# Pairing a minibinder with a strand of a zinc protease

A tryptophan sits partway along a strand of our target, a secreted Zn-dependent protease from Pseudomonadaceae, and a 72-residue minibinder lies against it. Every structure and outcome here comes from computational prediction, and none has been measured.

The target sequence: MHRRWLLPLLLGPLLLATGPVSAEPRLQNRVESFDVSGATVDTIRASLNRHRQHSANRVEWHFNWESTPGQCRITEVRTEVSVTLHQPRLLPDPQRPASVQQQWDAYLLALQAHQEGHVELALNSAREIERAIMALPPASSCDQLQASANATGRRLQEQLAADDREYDKRTQQGTLDGAHFP

The starting binder: MRRRYPHLVTIINTETTINPDGTSVIEQSVQQWEIESEDDGDLVIEEIEIQLNPDGSITIRQHLEIRERRPQ

Predicted starting complex, target first:
């Protein structure tokens, strides 16, 4: 059951934050599966490689401001993180040796752990974006405030992109975590 | 009657491929246009798709959509 609950484990720690935090992003998860077949490592690999193995993390932020004479300030920031995981599902095969099944099970667990790392980076980015935009001081015009908020969001988005690239380089695209099926 | 606001939409698409040896290639495009929307604030959408390729490389696709409310 470990494999099927990795997504709840990701959500669980984030949902257990102590006390109310209005800056917490809303998280939505979706898992989409594709079928993989085979009784041997080679046939499973061939079946797996017919599909695009991918995941998508989506971060949205929305902010409002209001103007008073000579001043514009941020009034609201909302964030959402949506995760779509396209994961393989290995179909039963009575000819598959237990050792091959065990290799698959280890691969799938490692794949899920690697994807969990990218999800955590996205959640951290969403929290920082919300905090940073809400913390902007009032500006003398709404054009200036909007420019500052969008510049802040873009900087943090660029940091997320760099963090994702560094994460994959550090983990060798999941290989060090076992997220590569031989 | 719902008011509509002009927005400047900017789309930035970035594709990074990280090879098994750690080298990488990055490609980026930018597009802009105006729309009208009932949203009275700004909206930013970032989507990151991570694709595991059969040769062991990873492709990371970033789609950044920025909708900046403009004055009327």
């Amino acid at each position: 059951m470990h494999r099927r609950w990795l997504l709840p484990l990701l959500l669980g720690p984030l949902l257990l934050a102590t006390g109310p935090v209005s800056a917490e992003p809303r998280l939505q998860n979706r898992v989409e599966s594709f079928d993989v077949s085979g009784a041997t490592v080679d046939t499973i690999r061939a079946s797996l490689n017919r599909h695009r193995q991918h995941s998508a993390n989506r971060v949205e932020w929305h902010f409002n401001w209001e103007s008073t004479p000579g001043q514009c300030r941020i009034t609201e920031v909302r964030t959402e993180v949506s995760v779509t995981l396209h994961q393989p599902r290995l179909l039963p095969d009575p000819q598959r040796p237990a050792s091959v099944q065990q290799q698959w099970d280890a691969y799938l667990l490692a794949l899920q752990a690697h994807q969990e790392g990218h999800v955590e980076l996205a959640l951290n980015s969403a929290r920082e974006i919300e905090r940073a935009i809400m913390a902007l001081p009032p500006a003398s015009s709404c054009d200036q405030l909007q420019a500052s908020a969008n510049a802040t969001g873009r900087r943090l988005q660029e940091q997320l992109a760099a963090d994702d690239r560094e994460y994959d380089k550090r983990t060798q695209q999941g290989t060090l975590d076992g997220a590569h099926f031989p | 009657m719902r008011r509509r606001y002009p927005h400047l939409v900017t789309i930035i698409n970035t594709e990074t491929t990280i090879n098994p040896d750690g080298t990488s290639v990055i490609e980026q495009s930018v597009q802009q246009w105006e729309i009208e929307s009932e949203d009275d604030g700004d909206l930013v959408i970032e989507e990151i798709e991570i694709q595991l390729n059969p040769d062991g490389s990873i492709t990371i696709r970033q789609h950044l959509e920025i909708r900046e409310r403009r004055p009327q």

That tryptophan is the target's Trp61. The binder's third strand pairs with it and its neighbors through backbone hydrogen bonds, while the fourth strand reaches target helices nearby. Each variant makes substitutions in the running best binder and is compared with it.

## 1. Positions 45 and 52

Q: Is changing isoleucine 45 to tyrosine and leucine 52 to aspartate likely to make the binder stickier?

A: No, likely less sticky. Ile45 rests on the target's Arg58 and Glu60, and Leu52 grazes its Gln53 and Gln173. The variant cannot be placed reliably, and neither substitution can be blamed alone. We keep the starting binder.

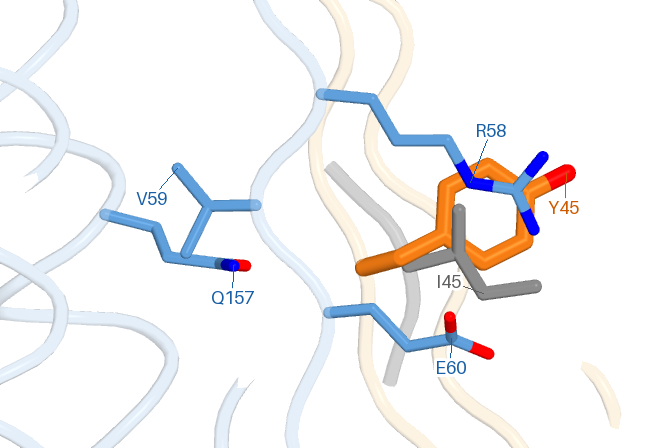
Isoleucine 45 to tyrosine near target Arg58 and Glu60, with the old side chain gray, the new one orange and target residues blue. These views use one predicted model apiece and draw its polar contacts as dashes; the text follows the consensus of the predictions, so the two can differ.

## 2. Position 40

Q: Is predicted binding lower or higher after changing aspartate 40 to tryptophan?

A: Lower. Asp40, in a loop, hydrogen-bonds to the target's Asn64. A bulky indole probably cannot stand in for that small carboxylate, though the variant's placement is too uncertain to tell. Aspartate stays.

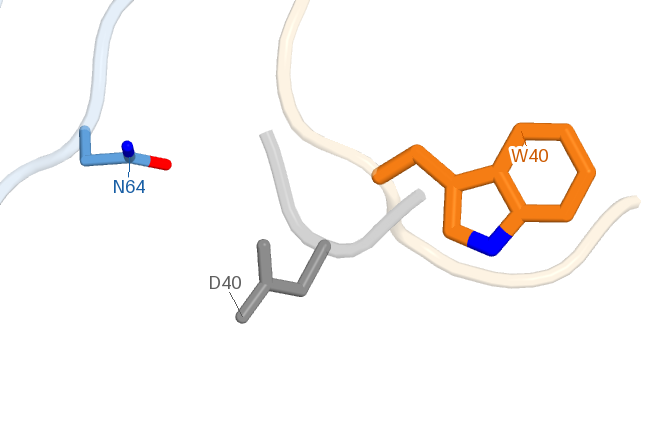
Aspartate 40 to tryptophan beside target Asn64.

## 3. Position 43

Q: Where does leucine 43 to serine belong: stronger binder, weaker binder or no change?

A: Stronger, by prediction. Both side chains lie against the target's His62 from the third strand, so the contacts do not explain the gain. Ser43 joins the running best.

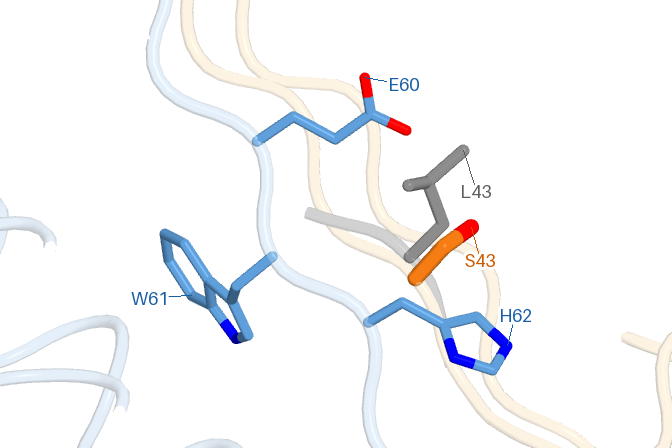
Leucine 43 to serine near target Trp61 and His62.

## 4. Position 47

Q: Should changing glutamate 47 to alanine make the binder stickier?

A: No, likely much less sticky. Glu47, on the third strand, lies against the target's Arg58. Alanine gives up both reach and a complementary charge, which may be why no dependable complex emerges. Glutamate stays.

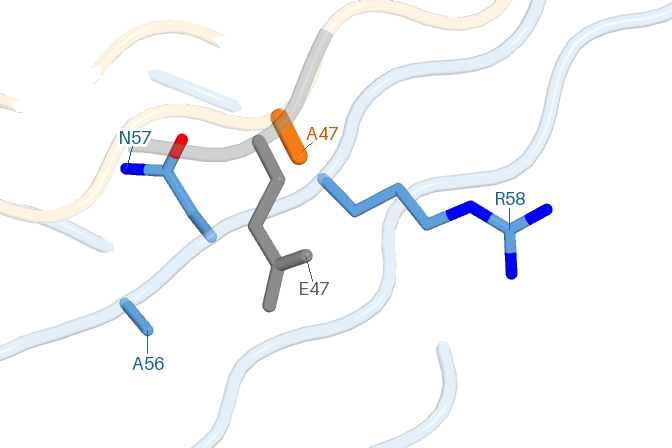
Glutamate 47 to alanine near target Ala56 and Arg58.

## 5. Positions 66 and 71

Q: Does predicted binding fall or rise with isoleucine 66 to alanine plus proline 71 to methionine?

A: It falls. Ile66, on the fourth strand, only brushes the target's Arg154, and Pro71 in the tail has no consistent partner. The variant's position is uncertain, and such faint contacts explain little. Neither substitution is kept.

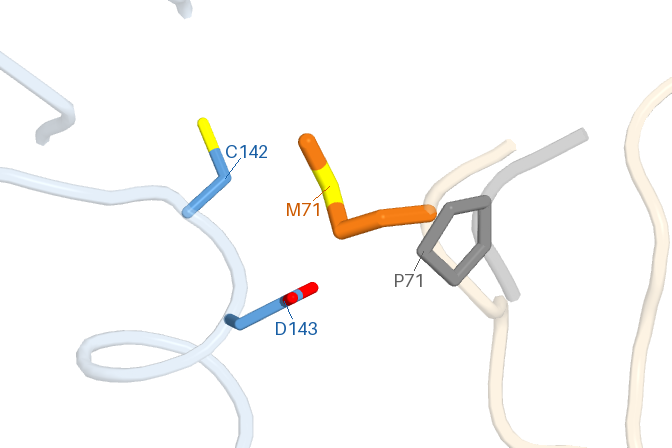
Proline 71 to methionine near target Cys142 and Asp143, with the variant laid onto the earlier design's pose.

## 6. Position 40

Q: Does aspartate 40 to methionine give a stronger binder, a weaker one or no change?

A: A much weaker one, as modelled, with no trustworthy placement. Like tryptophan, methionine is larger and uncharged. Together they suggest that this loop needs a compact polar group to hydrogen-bond with the target's Asn64. Asp40 remains.

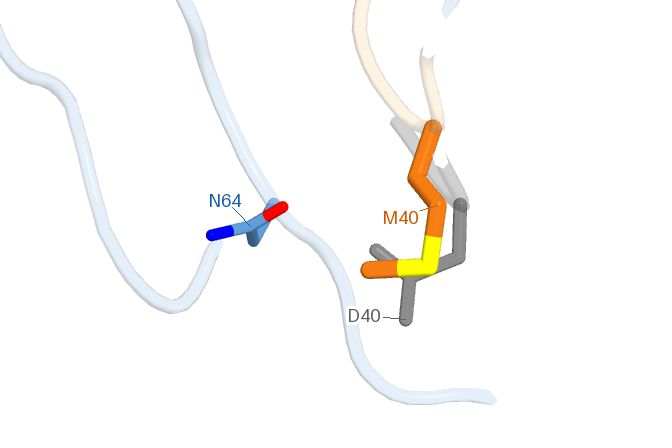
Aspartate 40 to methionine beside target Asn64.

## 7. Position 68

Q: Is changing glutamate 68 to aspartate likely to help the binder stick?

A: No, it likely sticks less well. Glu68 reaches from the fourth strand to hydrogen-bond with Asn150 on a target helix. Aspartate keeps the charge but may be too short, though the modelled complex is too doubtful to confirm this. We discard it.

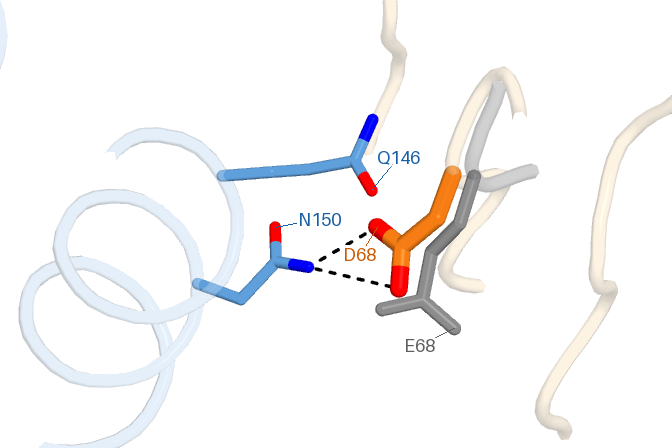
Glutamate 68 to aspartate near target Gln146 and Asn150.

## 8. Position 54

Q: Is computed binding lower or higher after changing proline 54 to serine?

A: Much lower. Pro54 makes only glancing contact with the target's Arg52, and the variant finds no convincing position. Proline restricts its backbone, so it may brace the turn between the binder's third and fourth strands. It stays.

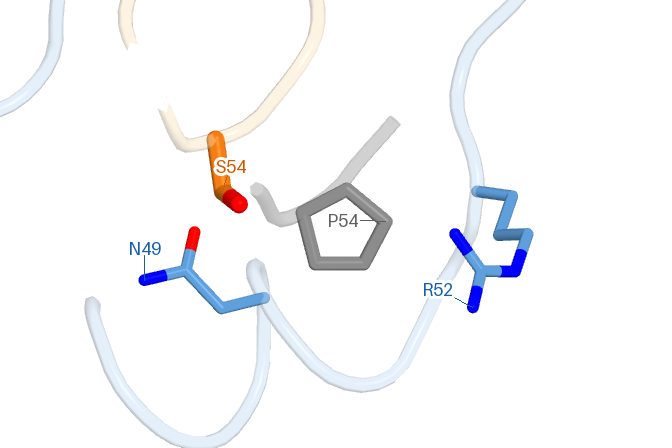
Proline 54 to serine near target Asn49 and Arg52.

## 9. Position 68

Q: Stronger, weaker or unchanged: how should we sort glutamate 68 to arginine?

A: Predicted to be much stronger. In place of glutamate's hydrogen bond to the target's Asn150, arginine forms a salt bridge with its Asp143 and both packs against and hydrogen-bonds to its Gln146. The binder's Leu64 also settles against target Arg154.

Length and positive charge plausibly suit this helix, which fits the poor showing of short, acidic aspartate. Arg68 enters the running best.

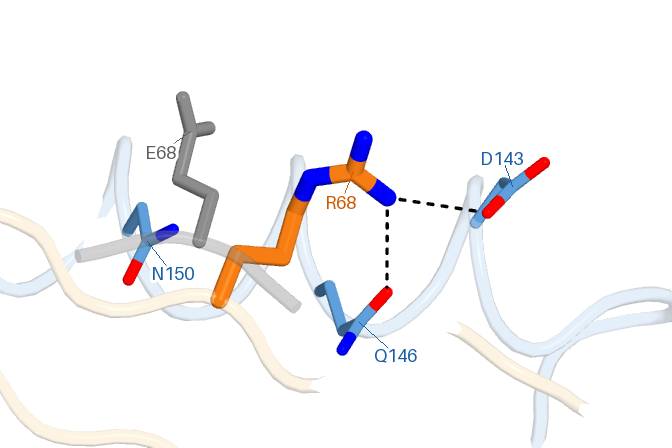
Glutamate 68 to arginine near target Asp143, Gln146 and Asn150.

## 10. Position 50

Q: Is the binder likely to be stickier with isoleucine 50 changed to aspartate?

A: No, likely about the same. The backbone pairing with the target's Ser55 holds, and aspartate adds a hydrogen bond to that serine. However, binder Gln51 and Leu52 lose their packing on target Arg52 and Gln53, perhaps cancelling the benefit. Ile50 stays for now.

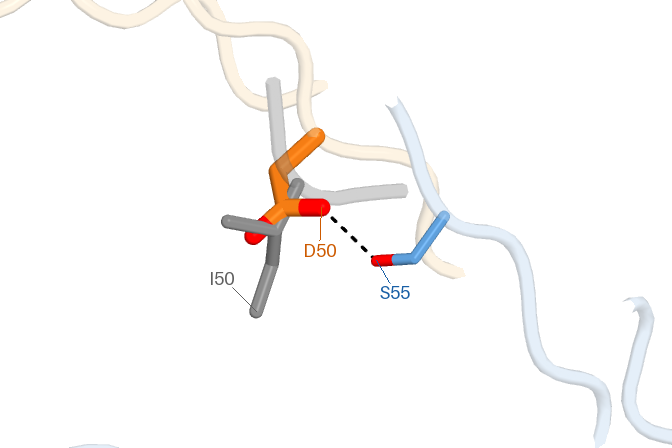
Isoleucine 50 to aspartate beside target Ser55.

## 11. Position 49

Q: Does changing glutamate 49 to aspartate lower or raise predicted binding?

A: Neither; it is essentially the same. Glu49, on the third strand, rests on the target's Ala56, whereas the shorter aspartate lies against its His54 and hydrogen-bonds to it. The exchange looks even, and we retain glutamate.

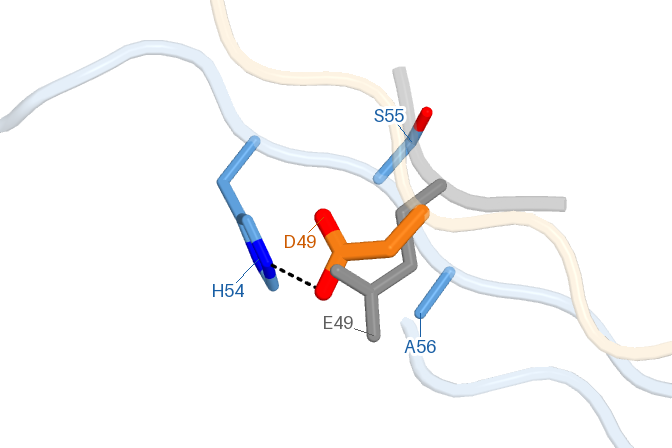
Glutamate 49 to aspartate near target His54 and Ala56.

## 12. Position 46

Q: Which bin suits glutamate 46 to tyrosine: stronger, weaker or no change?

A: Stronger, in the prediction. Both residues pair with the backbone of the target's Val59 and touch its Gln157. Tyrosine drops the hydrogen bond to Gln157 but extends to Leu160, and covering that nonpolar helix surface with a ring probably helps.

Elsewhere, binder Asp42 gains a hydrogen bond to target Asn150, while Arg68 loses its salt bridge. Tyr46 is carried forward.

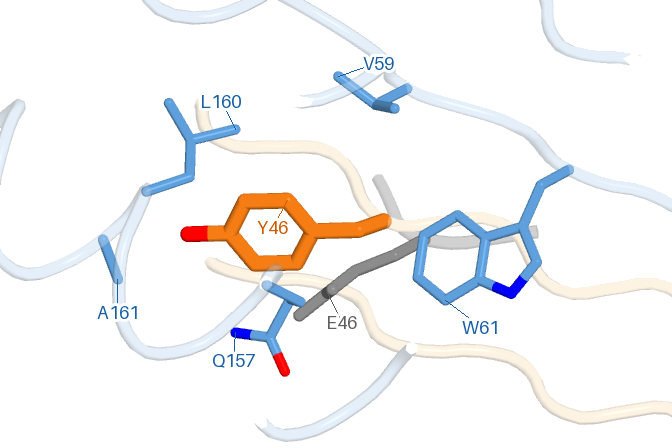
Glutamate 46 to tyrosine near target Val59, Gln157 and Leu160.

## 13. Positions 48 and 50

Q: Are isoleucine 48 to glutamine and isoleucine 50 to phenylalanine likely to make a stickier binder?

A: Yes, likely stickier. The two positions keep their backbone pairing with the target's Asn57 and Ser55, and Phe50 now reaches its Gln173. Binder Leu52 regains target Gln53, while Gln51 leaves target His54. The ring's new packing is a plausible cause, but its effect cannot be separated from glutamine's. Both join the running best.

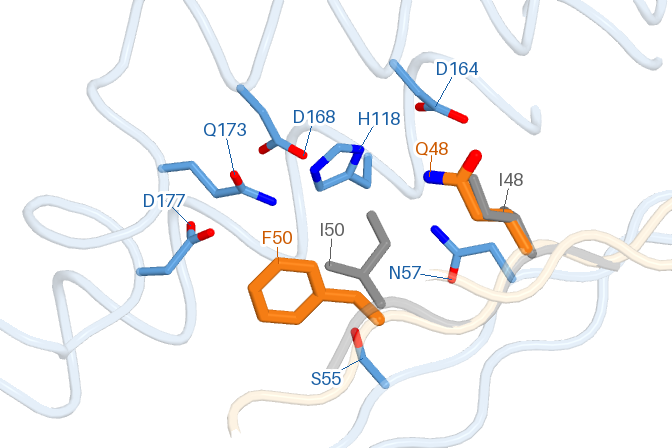
Isoleucine 48 to glutamine and isoleucine 50 to phenylalanine near target Ser55, Asn57 and Gln173.

## 14. Positions 45 and 46

Q: Is modelled binding lower or higher after isoleucine 45 to valine together with tyrosine 46 to glutamate?

A: Much lower. Valine still rests on the target's Arg58 and Glu60. Glu46 makes a salt bridge with its Arg154 but leaves Leu160, and binder Asp39 and Asp42 lose hydrogen bonds to target His62 and Asn150. Variant 12 points to the missing ring, although valine may contribute. We keep neither.

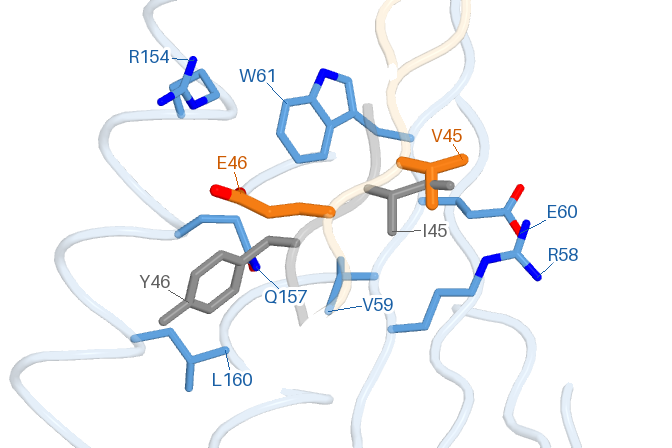
Isoleucine 45 to valine and tyrosine 46 to glutamate near target Arg58, Glu60, Arg154 and Leu160.

## 15. Position 69

Q: Do we file arginine 69 to glutamate under stronger, weaker or no change?

A: No change is predicted. From the fourth strand, either residue lies against the target's Trp65 and makes a backbone hydrogen bond to its Gln146. Neither contact requires a particular charge, which may explain the tolerance. Arginine stays.

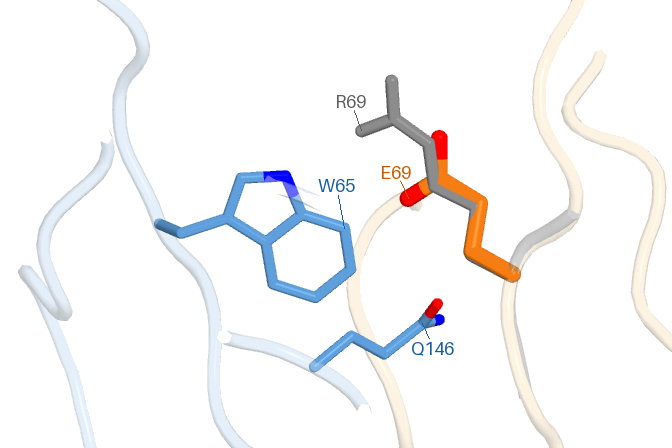
Arginine 69 to glutamate near target Trp65 and Gln146.

## 16. Position 43

Q: Is changing serine 43 to leucine likely to make the binder stickier?

A: No, likely unchanged. Serine now only skims the target's Trp61 and His62, while leucine packs against His62. Serine's earlier advantage does not reappear, so it may depend on the rest of the binder. The running best keeps Ser43.

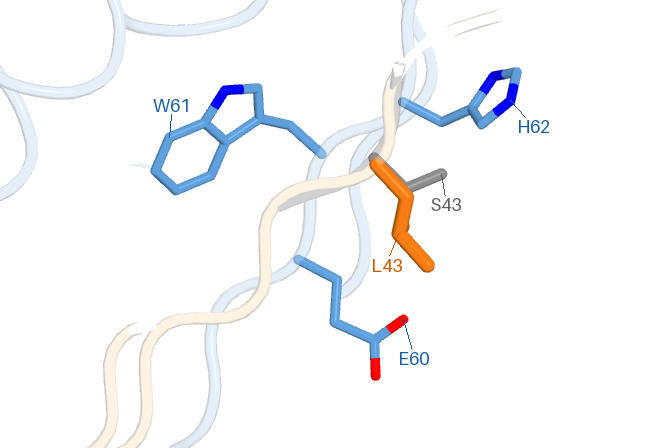
Serine 43 to leucine near target Trp61 and His62.

## What this target wants

The best design overall is variant 13, carrying Ser43, Tyr46, Gln48, Phe50 and Arg68. It is predicted to bind far better than the start, with a confidently modelled interface.

Its sequence: MRRRYPHLVTIINTETTINPDGTSVIEQSVQQWEIESEDDGDSVIYEQEFQLNPDGSITIRQHLEIRRRRPQ

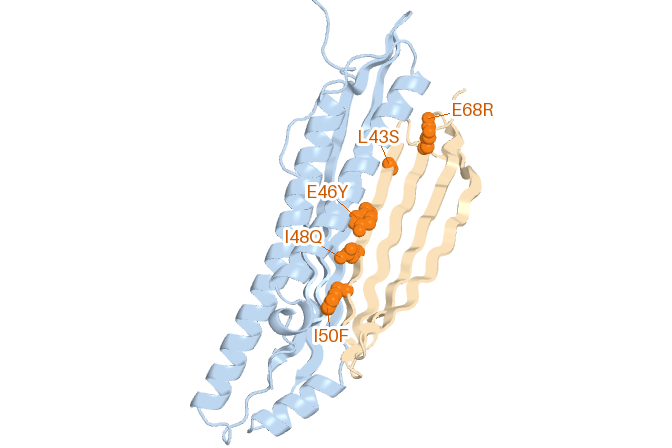
The final complex, with the target pale blue, the binder pale orange and side chains that differ from the start as orange spheres.

The predictions favor a binder strand whose even positions from 42 to 52 pair with the target's backbone from Phe63 to Gln53. Along it, they favor an aromatic ring at 46 against the target's Gln157 and Leu160, and glutamate at 47 against its Arg58. Phe50, reaching target Gln173, is favored together with Gln48.

Around that strand, they favor aspartate at 40 for the target's Asn64, proline in the turn at 54, and a long, positive side chain at 68 beside target Gln146. Binder positions 43, 49 and 69 tolerate the alternatives tried in the later designs.

The predictions argue against large nonpolar residues at 40, alanine at 47, serine at 54 and acidic residues at 46 or 68. Ile45 is best left alone, though it is only ever changed alongside another residue.